Designing a minibinder against gluconolactonase

The target is gluconolactonase from the Klebsiella/Raoultella group.

Target sequence: MRIDSDLTPRVIQCDIQGANGLAFSEDRRWMYTSDTPNAVIYRTPLDEQGEPGRREVFRRFQPGEGIPDGAAIDVEGCYWSAMFDGWRIARFSPTGEQLEEYRLPVRCPTMVCFGGADMRTLFITTTRENMAADEVAKYPLSGAIFTLPVAVAGMKKRAFIER

Starting binder: MPELKAHPVIDADDLDLDVEELDDDGLYLATVIDPDGDTYEVEFTYDPDPDDDSIVSSVLEDDDGDEVVVVLENDPDGVRPYLARL

Here is the predicted structure of the unmutated complex.
């Protein structure tokens, strides 16, 4: 988010609104979206005017793998997904293969974004919405925000303006 | 090995929230007030009648250079804030 007033705090690293896994490749030729209820990540080719072509399946998930929620793209074009109900953040190659995963001590990550001075800090939100009290007692970091140093930098966002 | 760090949140029960519509196109301003009385402003967009839970996450830098994460969960009962100091 950008604040136009000189007297107010500004967003300096990330501003993620809408948790549907929306992300664009660096060259703006691919748009990624997550269909969280159906456990599918799609990608859609975009032409030079930004017009969408035919959406295609990027990755389907089986029961027990978690479902894809928020996401971000790194400078190598890899797609990082918060695997809700899946206890992890997963990093996928541009062809949809899982390259890495980062396990969490909580079940439900919801969003990721890159930040820090060098864009090598991954910020991870988690939720405890609709969790039973005994689950929260067993996993007391449920709902916490996590940070993780990562080897590959995320893409820096310059402006959050959609026109 | 990278070290995963957890930052406990101050949840909605311990925060005050004011939400104000900024324009007719669905732009809103959330002002979150923590237990020490410090304020955090986040602009966000949302459909007031969403079918699913929307989450807005912003990393802010306050005047002292400290990083703060503000999360706004939008659900049928309204917007709920969460705050973490990094």
């Amino acid at each position: 988010m950008r604040i136009d007033s000189d007297l107010t705090p500004r967003v300096i690293q990330c501003d993620i609104q809408g948790a549907n896994g929306l992300a664009f490749s660096e060259d703006r030729r691919w748009m990624y979206t997550s269909d969280t209820p159906n456990a599918v990540i799609y990608r859609t080719p975009l032409d030079e005017q930004g017009e969408p072509g035919r959406r295609e399946v990027f990755r389907r998930f089986q029961p027990g793998e978690g479902i894809p929620d928020g996401a971000a793209i790194d400078v190598e074009g890899c797609y990082w997904s918060a695997m809700f109900d899946g206890w992890r953040i997963a990093r996928f190659s541009p062809t949809g293969e899982q390259l890495e995963e980062y396990r969490l001590p909580v079940r439900c990550p919801t969003m990721v974004c890159f930040g820090g001075a060098d864009m090598r800090t991954l910020f991870i939100t988690t939720t405890r919405e609709n969790m039973a009290a005994d689950e929260v007692a067993k996993y007391p970091l449920s709902g916490a925000i996590f940070t993780l140093p990562v080897a590959v930098a995320g893409m820096k966002k310059r402006a959050f303006i959609e026109r | 090995m990278p070290e995963l760090k957890a930052h406990p949140v101050i949840d909605a029960d311990d925060l005050d929230l004011d939400v104000e519509e900024l324009d007719d196109d669905g732009l809103y301003l959330a002002t979150v007030i923590d237990p020490d009385g410090d304020t955090y402003e986040v602009e966000f967009t949302y459909d007031p009648d969403p079918d699913d839970d929307s989450i807005v996450s912003s990393v802010l830098e306050d005047d002292d250079g400290d990083e703060v994460v503000v999360v706004l969960e939008n659900d049928p009962d309204g917007v709920r804030p969460y705050l973490a100091r990094l």

All structures here, and every gain, loss or lack of change in binding, are computed rather than measured.

Q: Trial 1 makes E43D+F44V+D53Q+E67Q in the starting binder. Glu43 has a backbone hydrogen bond to target Gln17, while the other three contribute little contact. What happens?

A: Predicted binding is about the same, so the edits are dropped. Asp43 bonds to target Gln13 instead, perhaps an even trade.

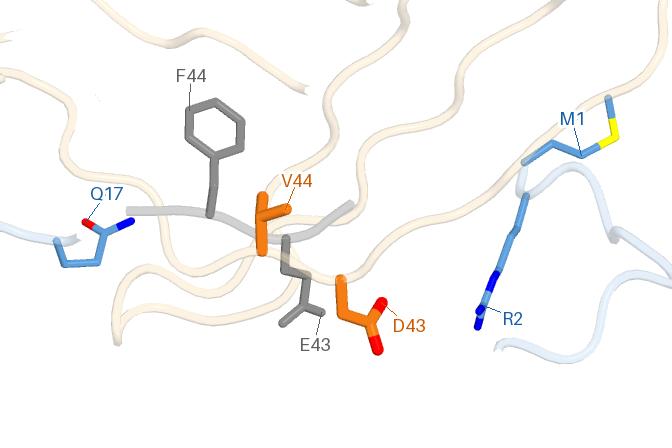
E43D+F44V, with old side chains gray, new ones orange, and target Met1, Arg2 and Gln17 blue. These views use one predicted model apiece and draw its polar contacts as dashes; a bond that most other predictions lack is treated as absent in the text.

Q: Trial 2 tries D11F+T45S+S57D+E73Q. Binder Ser57 pairs backbones with target Ile16, and binder Glu73 lies near the like-charged target Glu129. Does binding change?

A: Hardly at all, in the prediction, and the starting design stays. Asp57 pairs with target Cys14, Phe11 meets target Arg128, and the like-charge pairing disappears. Any gains may be small or offset.

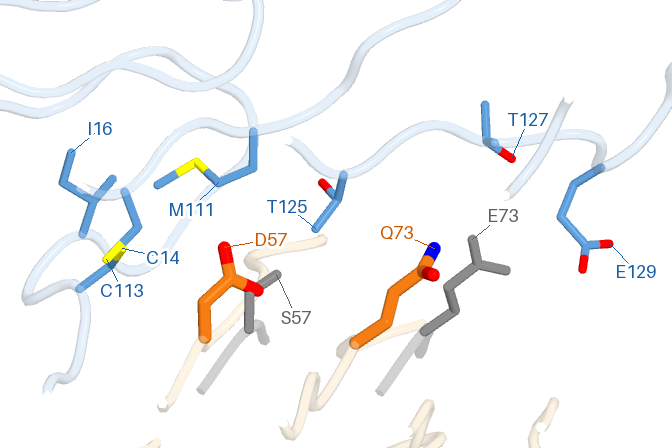
S57D+E73Q with target Cys14, Ile16 and Glu129.

Q: Trial 3 is A6Q+F44M+S57E+V59M. Near binder Ser57, Val59 rests against target Cys14 and Phe123. How does it fare?

A: It is predicted to bind more weakly. Glu57 loses the backbone pairing and lies against target Cys113 and Thr125, where a charge may be unwelcome. Met59 keeps only target Phe123.

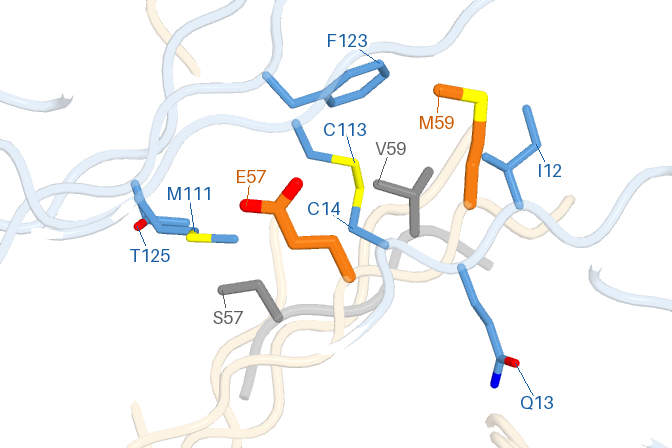
S57E+V59M with target Cys14, Cys113, Phe123 and Thr125.

Q: Trial 4 makes E41A+T45E+S57L+E61V. Apart from Ser57, these binder residues only graze the target, Glu61 at target Arg10 and Ile12. What follows?

A: The design is predicted to bind much more tightly, and all four edits carry forward. Leu57 keeps the backbone pairing and settles against target Cys113 and Thr125. Val61 pairs with target Val11, Ile55 with target Gly18, and Glu45 gains a backbone hydrogen bond to target Gln17. Longer strand pairing and hydrophobic packing probably help, though no edit is isolated.

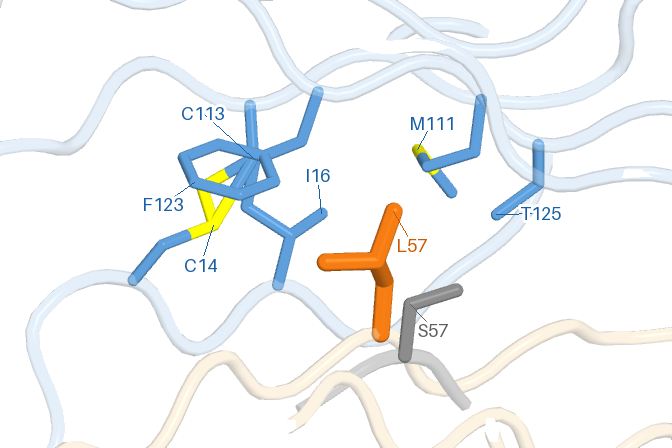
S57L with target Ile16, Cys113 and Thr125.

Q: Trial 5 adds M1D+D52P+V59H. Val59 now pairs with target Gln13 and Cys14 and touches target Phe123; the other two lack steady contacts. What is the effect?

A: This version is predicted to bind more tightly and becomes the best design so far. His59 stays on target Phe123 but pairs with target Ile12, and Leu60 meets target Val11. The shifted strand alignment may fit better, but other contacts are lost and the cause is unclear.

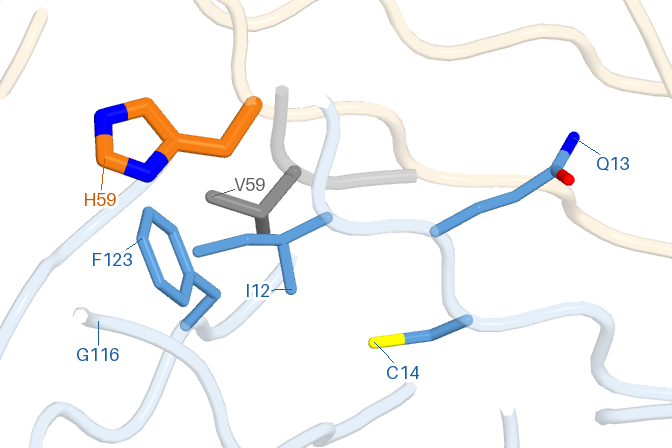
V59H with target Ile12, Gln13, Cys14 and Phe123.

Q: Trial 6 applies D47N+L57S+H59V to that design. Asp47 bonds to target Gln17, Leu57 now pairs with target Cys14 and touches its Cys113 and Phe123, and His59 pairs with target Ile12. What results?

A: The binder is predicted to bind much more weakly. Ser57 and Asn47 only brush the target, and Val59 lacks backbone pairing, suggesting a loosened strand.

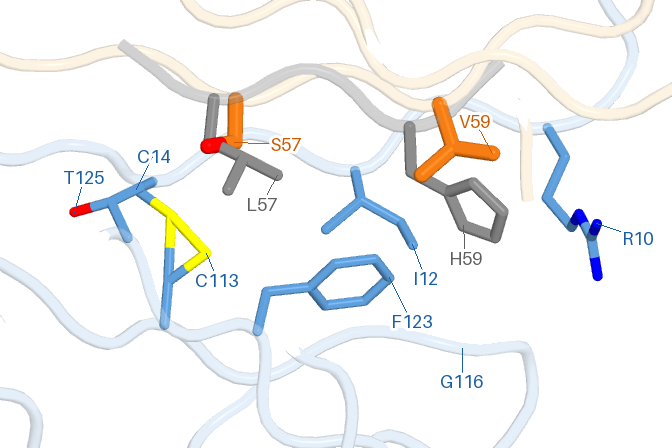
L57S+H59V with target Ile12, Cys14, Cys113 and Phe123.

Q: Trial 7 is E3F+H7I+L57V+A84Y. His7 lies along target Ile145, Phe146 and Thr147, hydrogen bonding to the last, and Ala84 touches target Ile145. Tighter or weaker?

A: It is predicted to bind much more weakly. Ile7 retains only target Ile145, and Val57 loses target Phe123. These losses probably outweigh Tyr84's new hydrogen bond to target Gly143.

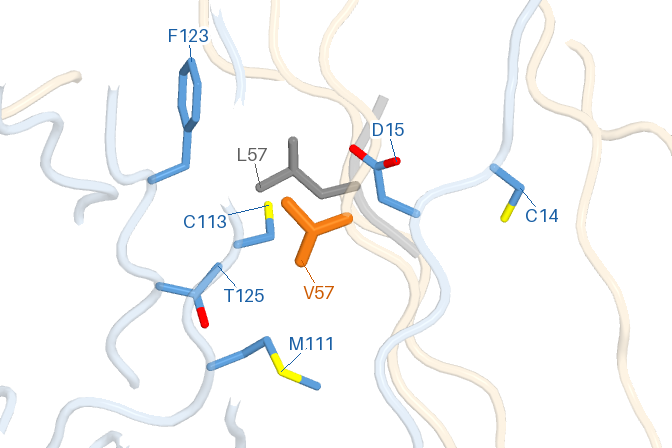
L57V with target Cys14, Asp15, Cys113 and Phe123.

Q: Trial 8 makes K5R+H59P+L60A. Lys5 pairs with target Thr147, His59 with target Ile12, and Leu60 leans on target Val11. What happens?

A: The variant is predicted to bind more weakly. Arg5 keeps its pairing, but Pro59 and Ala60 lose their firm contacts. Proline has no backbone NH to donate, which likely interrupts the sheet.

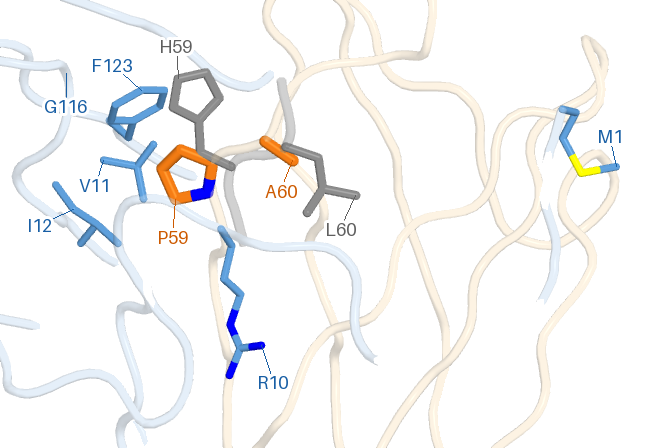
H59P+L60A with target Val11, Ile12 and Phe123.

Q: Trial 9 tries P8V+V9Y+S54N. Val9, in a binder loop, covers target Ala144 and Ile145, and Ser54 touches target Gln17. How does it compare?

A: It is predicted to bind more weakly than the best design so far. Tyr9 hydrogen bonds to target Arg128 and Ser142 but leaves Ile145, so polar contacts may be a poor substitute for that hydrophobic packing.

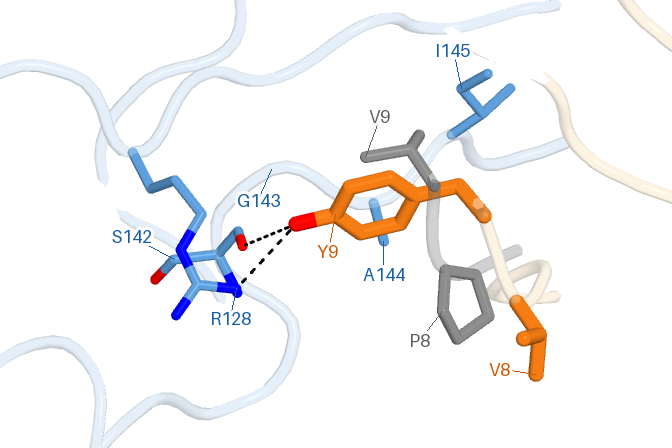
P8V+V9Y with target Arg128, Ser142, Ala144 and Ile145.

Q: Trial 10 is K5Q+D63R+A84P. Asp63 hydrogen bonds to target Thr8, and Ala84 sits in a binder strand against target Ile145. What is the outcome?

A: This binder is predicted to bind much more weakly. Both contacts vanish, while Gln5 keeps its backbone pairing. The charge reversal or the proline in a strand could be responsible.

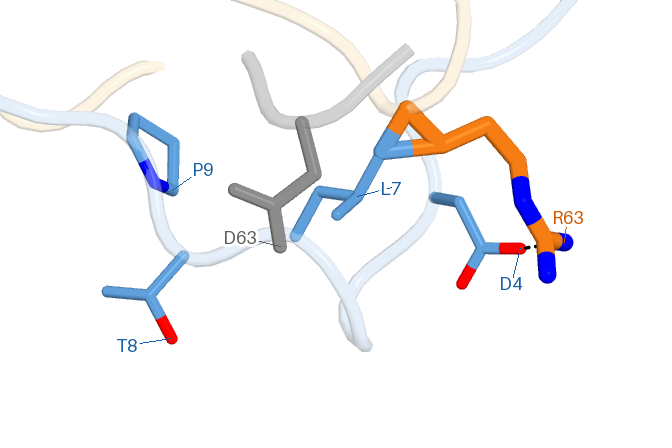
D63R with target Asp4, Leu7 and Thr8.

Q: Trial 11 makes E3F+F44L+E45K+A84L. Glu3 touches target Pro149, and Glu45 forms a salt bridge with target Arg158. What follows?

A: The design is predicted to bind much more weakly. Phe3 and Leu84 keep their partners, but Lys45 loses the bridge and the binder shifts position. A positive charge probably suits the target arginine poorly.

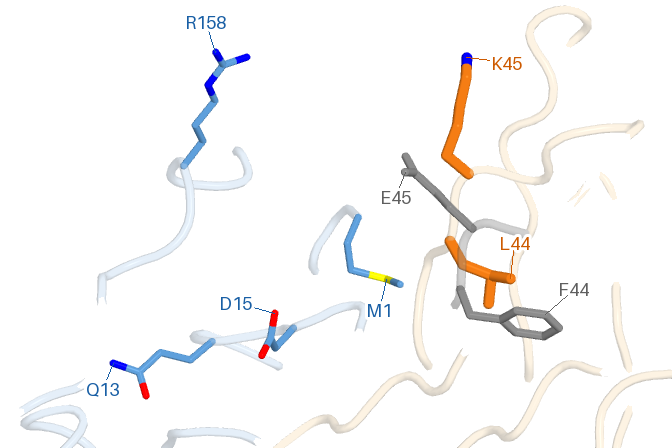
F44L+E45K with target Gln13, Asp15 and Arg158.

Q: Trial 12 tries K5T+E43Q+F44Q+D47Q. Glu43 forms a salt bridge with target Arg2, and Asp47 bonds to target Gln17. Does binding change?

A: Yes, it is predicted to bind more weakly. Both interactions disappear and the binder sits differently, possibly for want of those acidic groups. Thr5 still pairs with target Thr147.

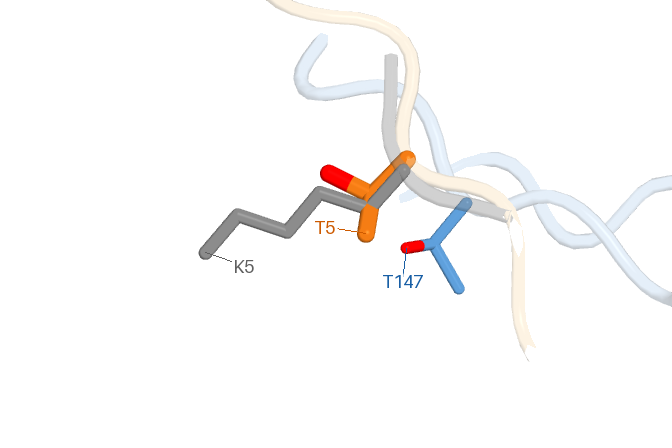
K5T with target Thr147.

Q: Trial 13 is Y40F+L57F+L60A+D63E. Leu57 pairs with target Cys14, Leu60 touches target Val11, and Asp63 bonds to target Thr8. How does it fare?

A: The variant is predicted to bind more weakly. All three contacts go, although Phe57 lies against target Cys113, Phe123 and Thr125. Its ring may be too bulky to let the backbones meet.

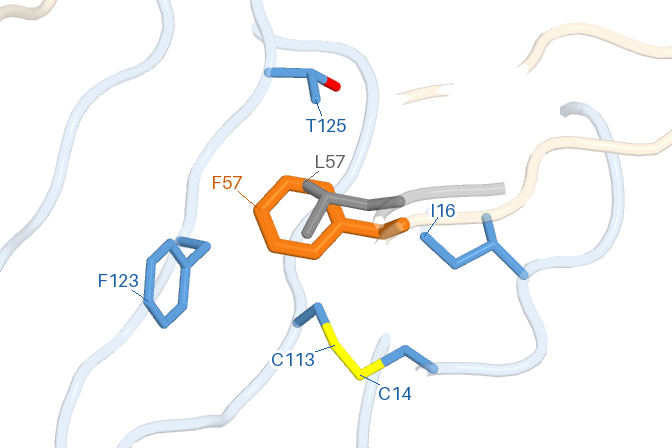
L57F with target Cys14, Cys113, Phe123 and Thr125.

Q: Trial 14 makes L4F+P8V+E43N+R80L. Leu4 nestles among target Leu104, Phe146 and Leu148, and Glu43 bridges to target Arg2. What results?

A: It is predicted to bind much more weakly. Phe4 trades target Leu104 for Pro105, and Asn43 loses the salt bridge. Either change could contribute.

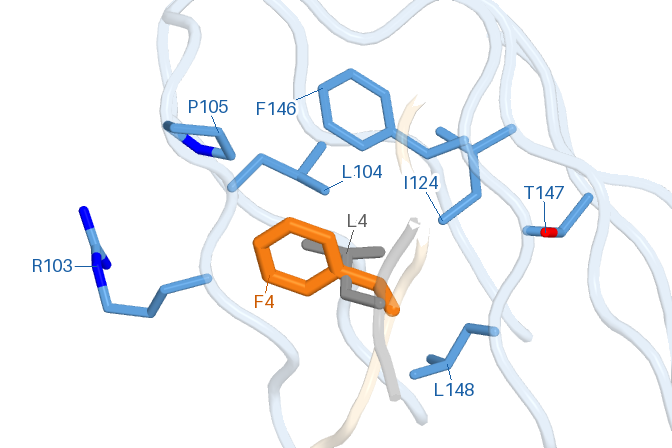
L4F with target Leu104, Pro105, Phe146 and Leu148.

Q: Trial 15 tries L4Q+L60D+L86M. Binder Leu4 and Leu60 rest on hydrophobic target residues, while Leu86 only grazes target Phe123 and Thr147. What happens?

A: This version is predicted to bind much more weakly. Gln4 hydrogen bonds to target Arg103 but gives up Leu104 and Leu148, and Asp60 leaves target Val11. Lost hydrophobic packing is the likely cost.

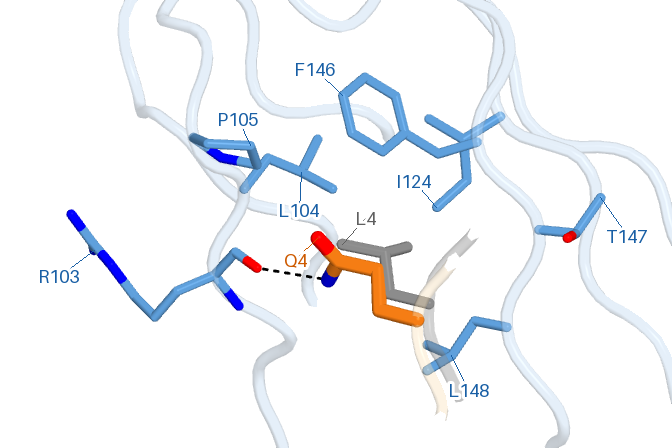
L4Q with target Arg103, Leu104, Phe146 and Leu148.

Q: Trial 16 is L4F+E43L+V61Q+V69I. Besides binder Leu4 and Glu43, it alters Val61, paired with target Arg10, and Val69, against target Phe123 and Ile145. Tighter or weaker?

A: The design is predicted to bind much more weakly. Phe4 reaches additional target residues, including Tyr102 and Ile124, and Ile69 keeps its partners. Losing the bridge to target Arg2 and the pairing with target Arg10 may matter more.

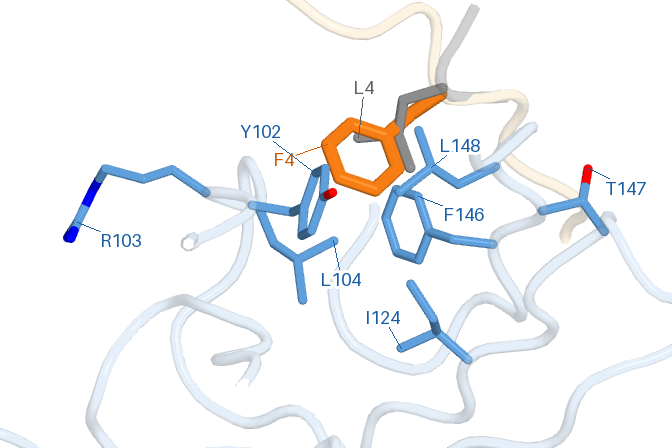
L4F with target Tyr102, Leu104, Ile124 and Phe146.

Q: Trial 17 makes L29F+D53Q+L60K. Of these binder residues, only Leu60 has a firm contact, with target Val11. What is the effect?

A: Predicted binding is essentially unchanged, and the edits are not kept. Lys60 still rests on target Val11, its long carbon chain presumably standing in for leucine.

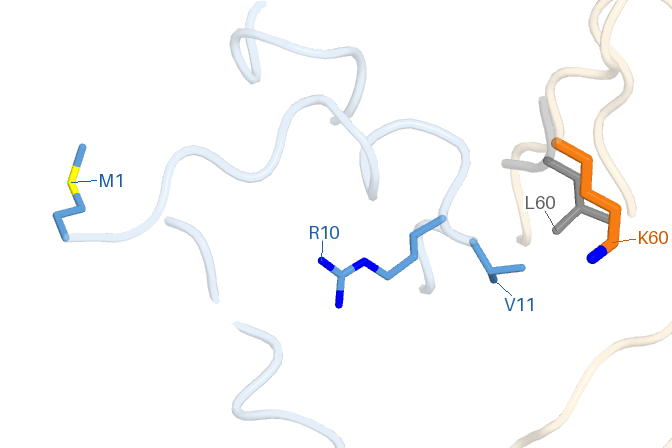
L60K with target Arg10 and Val11.

Q: Trial 18 tries A6Y+H7R+E43Y+D62V. Ala6 touches target Leu141 and Phe146, His7 spans target Ile145 to Thr147, and Glu43 bridges to target Arg2. What follows?

A: It is predicted to bind much more weakly. Tyr6 adds target Ala144, but Arg7 keeps only its hydrogen bonds and Tyr43 cannot form the salt bridge. The lost packing and charge pairing may both count.

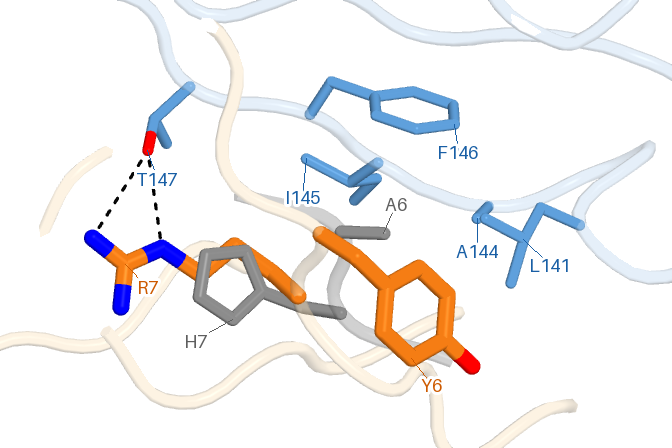
A6Y+H7R with target Leu141, Ile145, Phe146 and Thr147.

The best design overall comes from trial 5. It carries M1D+E41A+T45E+D52P+S57L+V59H+E61V and is predicted to bind much more tightly than the start, with a confidently modelled interface.

Final sequence: DPELKAHPVIDADDLDLDVEELDDDGLYLATVIDPDGDTYAVEFEYDPDPDPDSIVLSHLVDDDGDEVVVVLENDPDGVRPYLARL

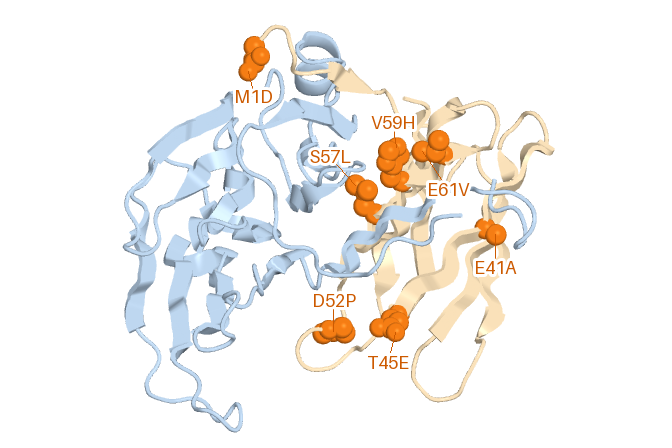
The final complex, with the target pale blue, the binder pale orange and side chains that differ from the start as orange spheres.

The predictions favor a binder that pairs backbones with two target stretches: binder Ile55, Leu57, His59 and Val61 along target Arg10 to Ile16, and binder Lys5 and His7 along target Ile145 to Thr147. Because edits came in groups, individual side-chain preferences are inferences.

On the binder, the favored choices are leucine at 57 against target Cys113 and Phe123, leucine at 4 beside target Phe146, histidines at 7 and 59, and a long carbon chain, leucine or lysine, at 60. Compact nonpolar residues at 9, 69, 71 and 84 cover target Ile145. Glutamates at 43 and 45 match target Arg2 and Arg158, and aspartates at 47 and 63 add hydrogen bonds. The predictions argue against proline in contacting strands, removing those acidic groups, glutamine at 4 or aspartate at 60, and aromatic bulk at 4, 9 or 57, even when it brings new contacts.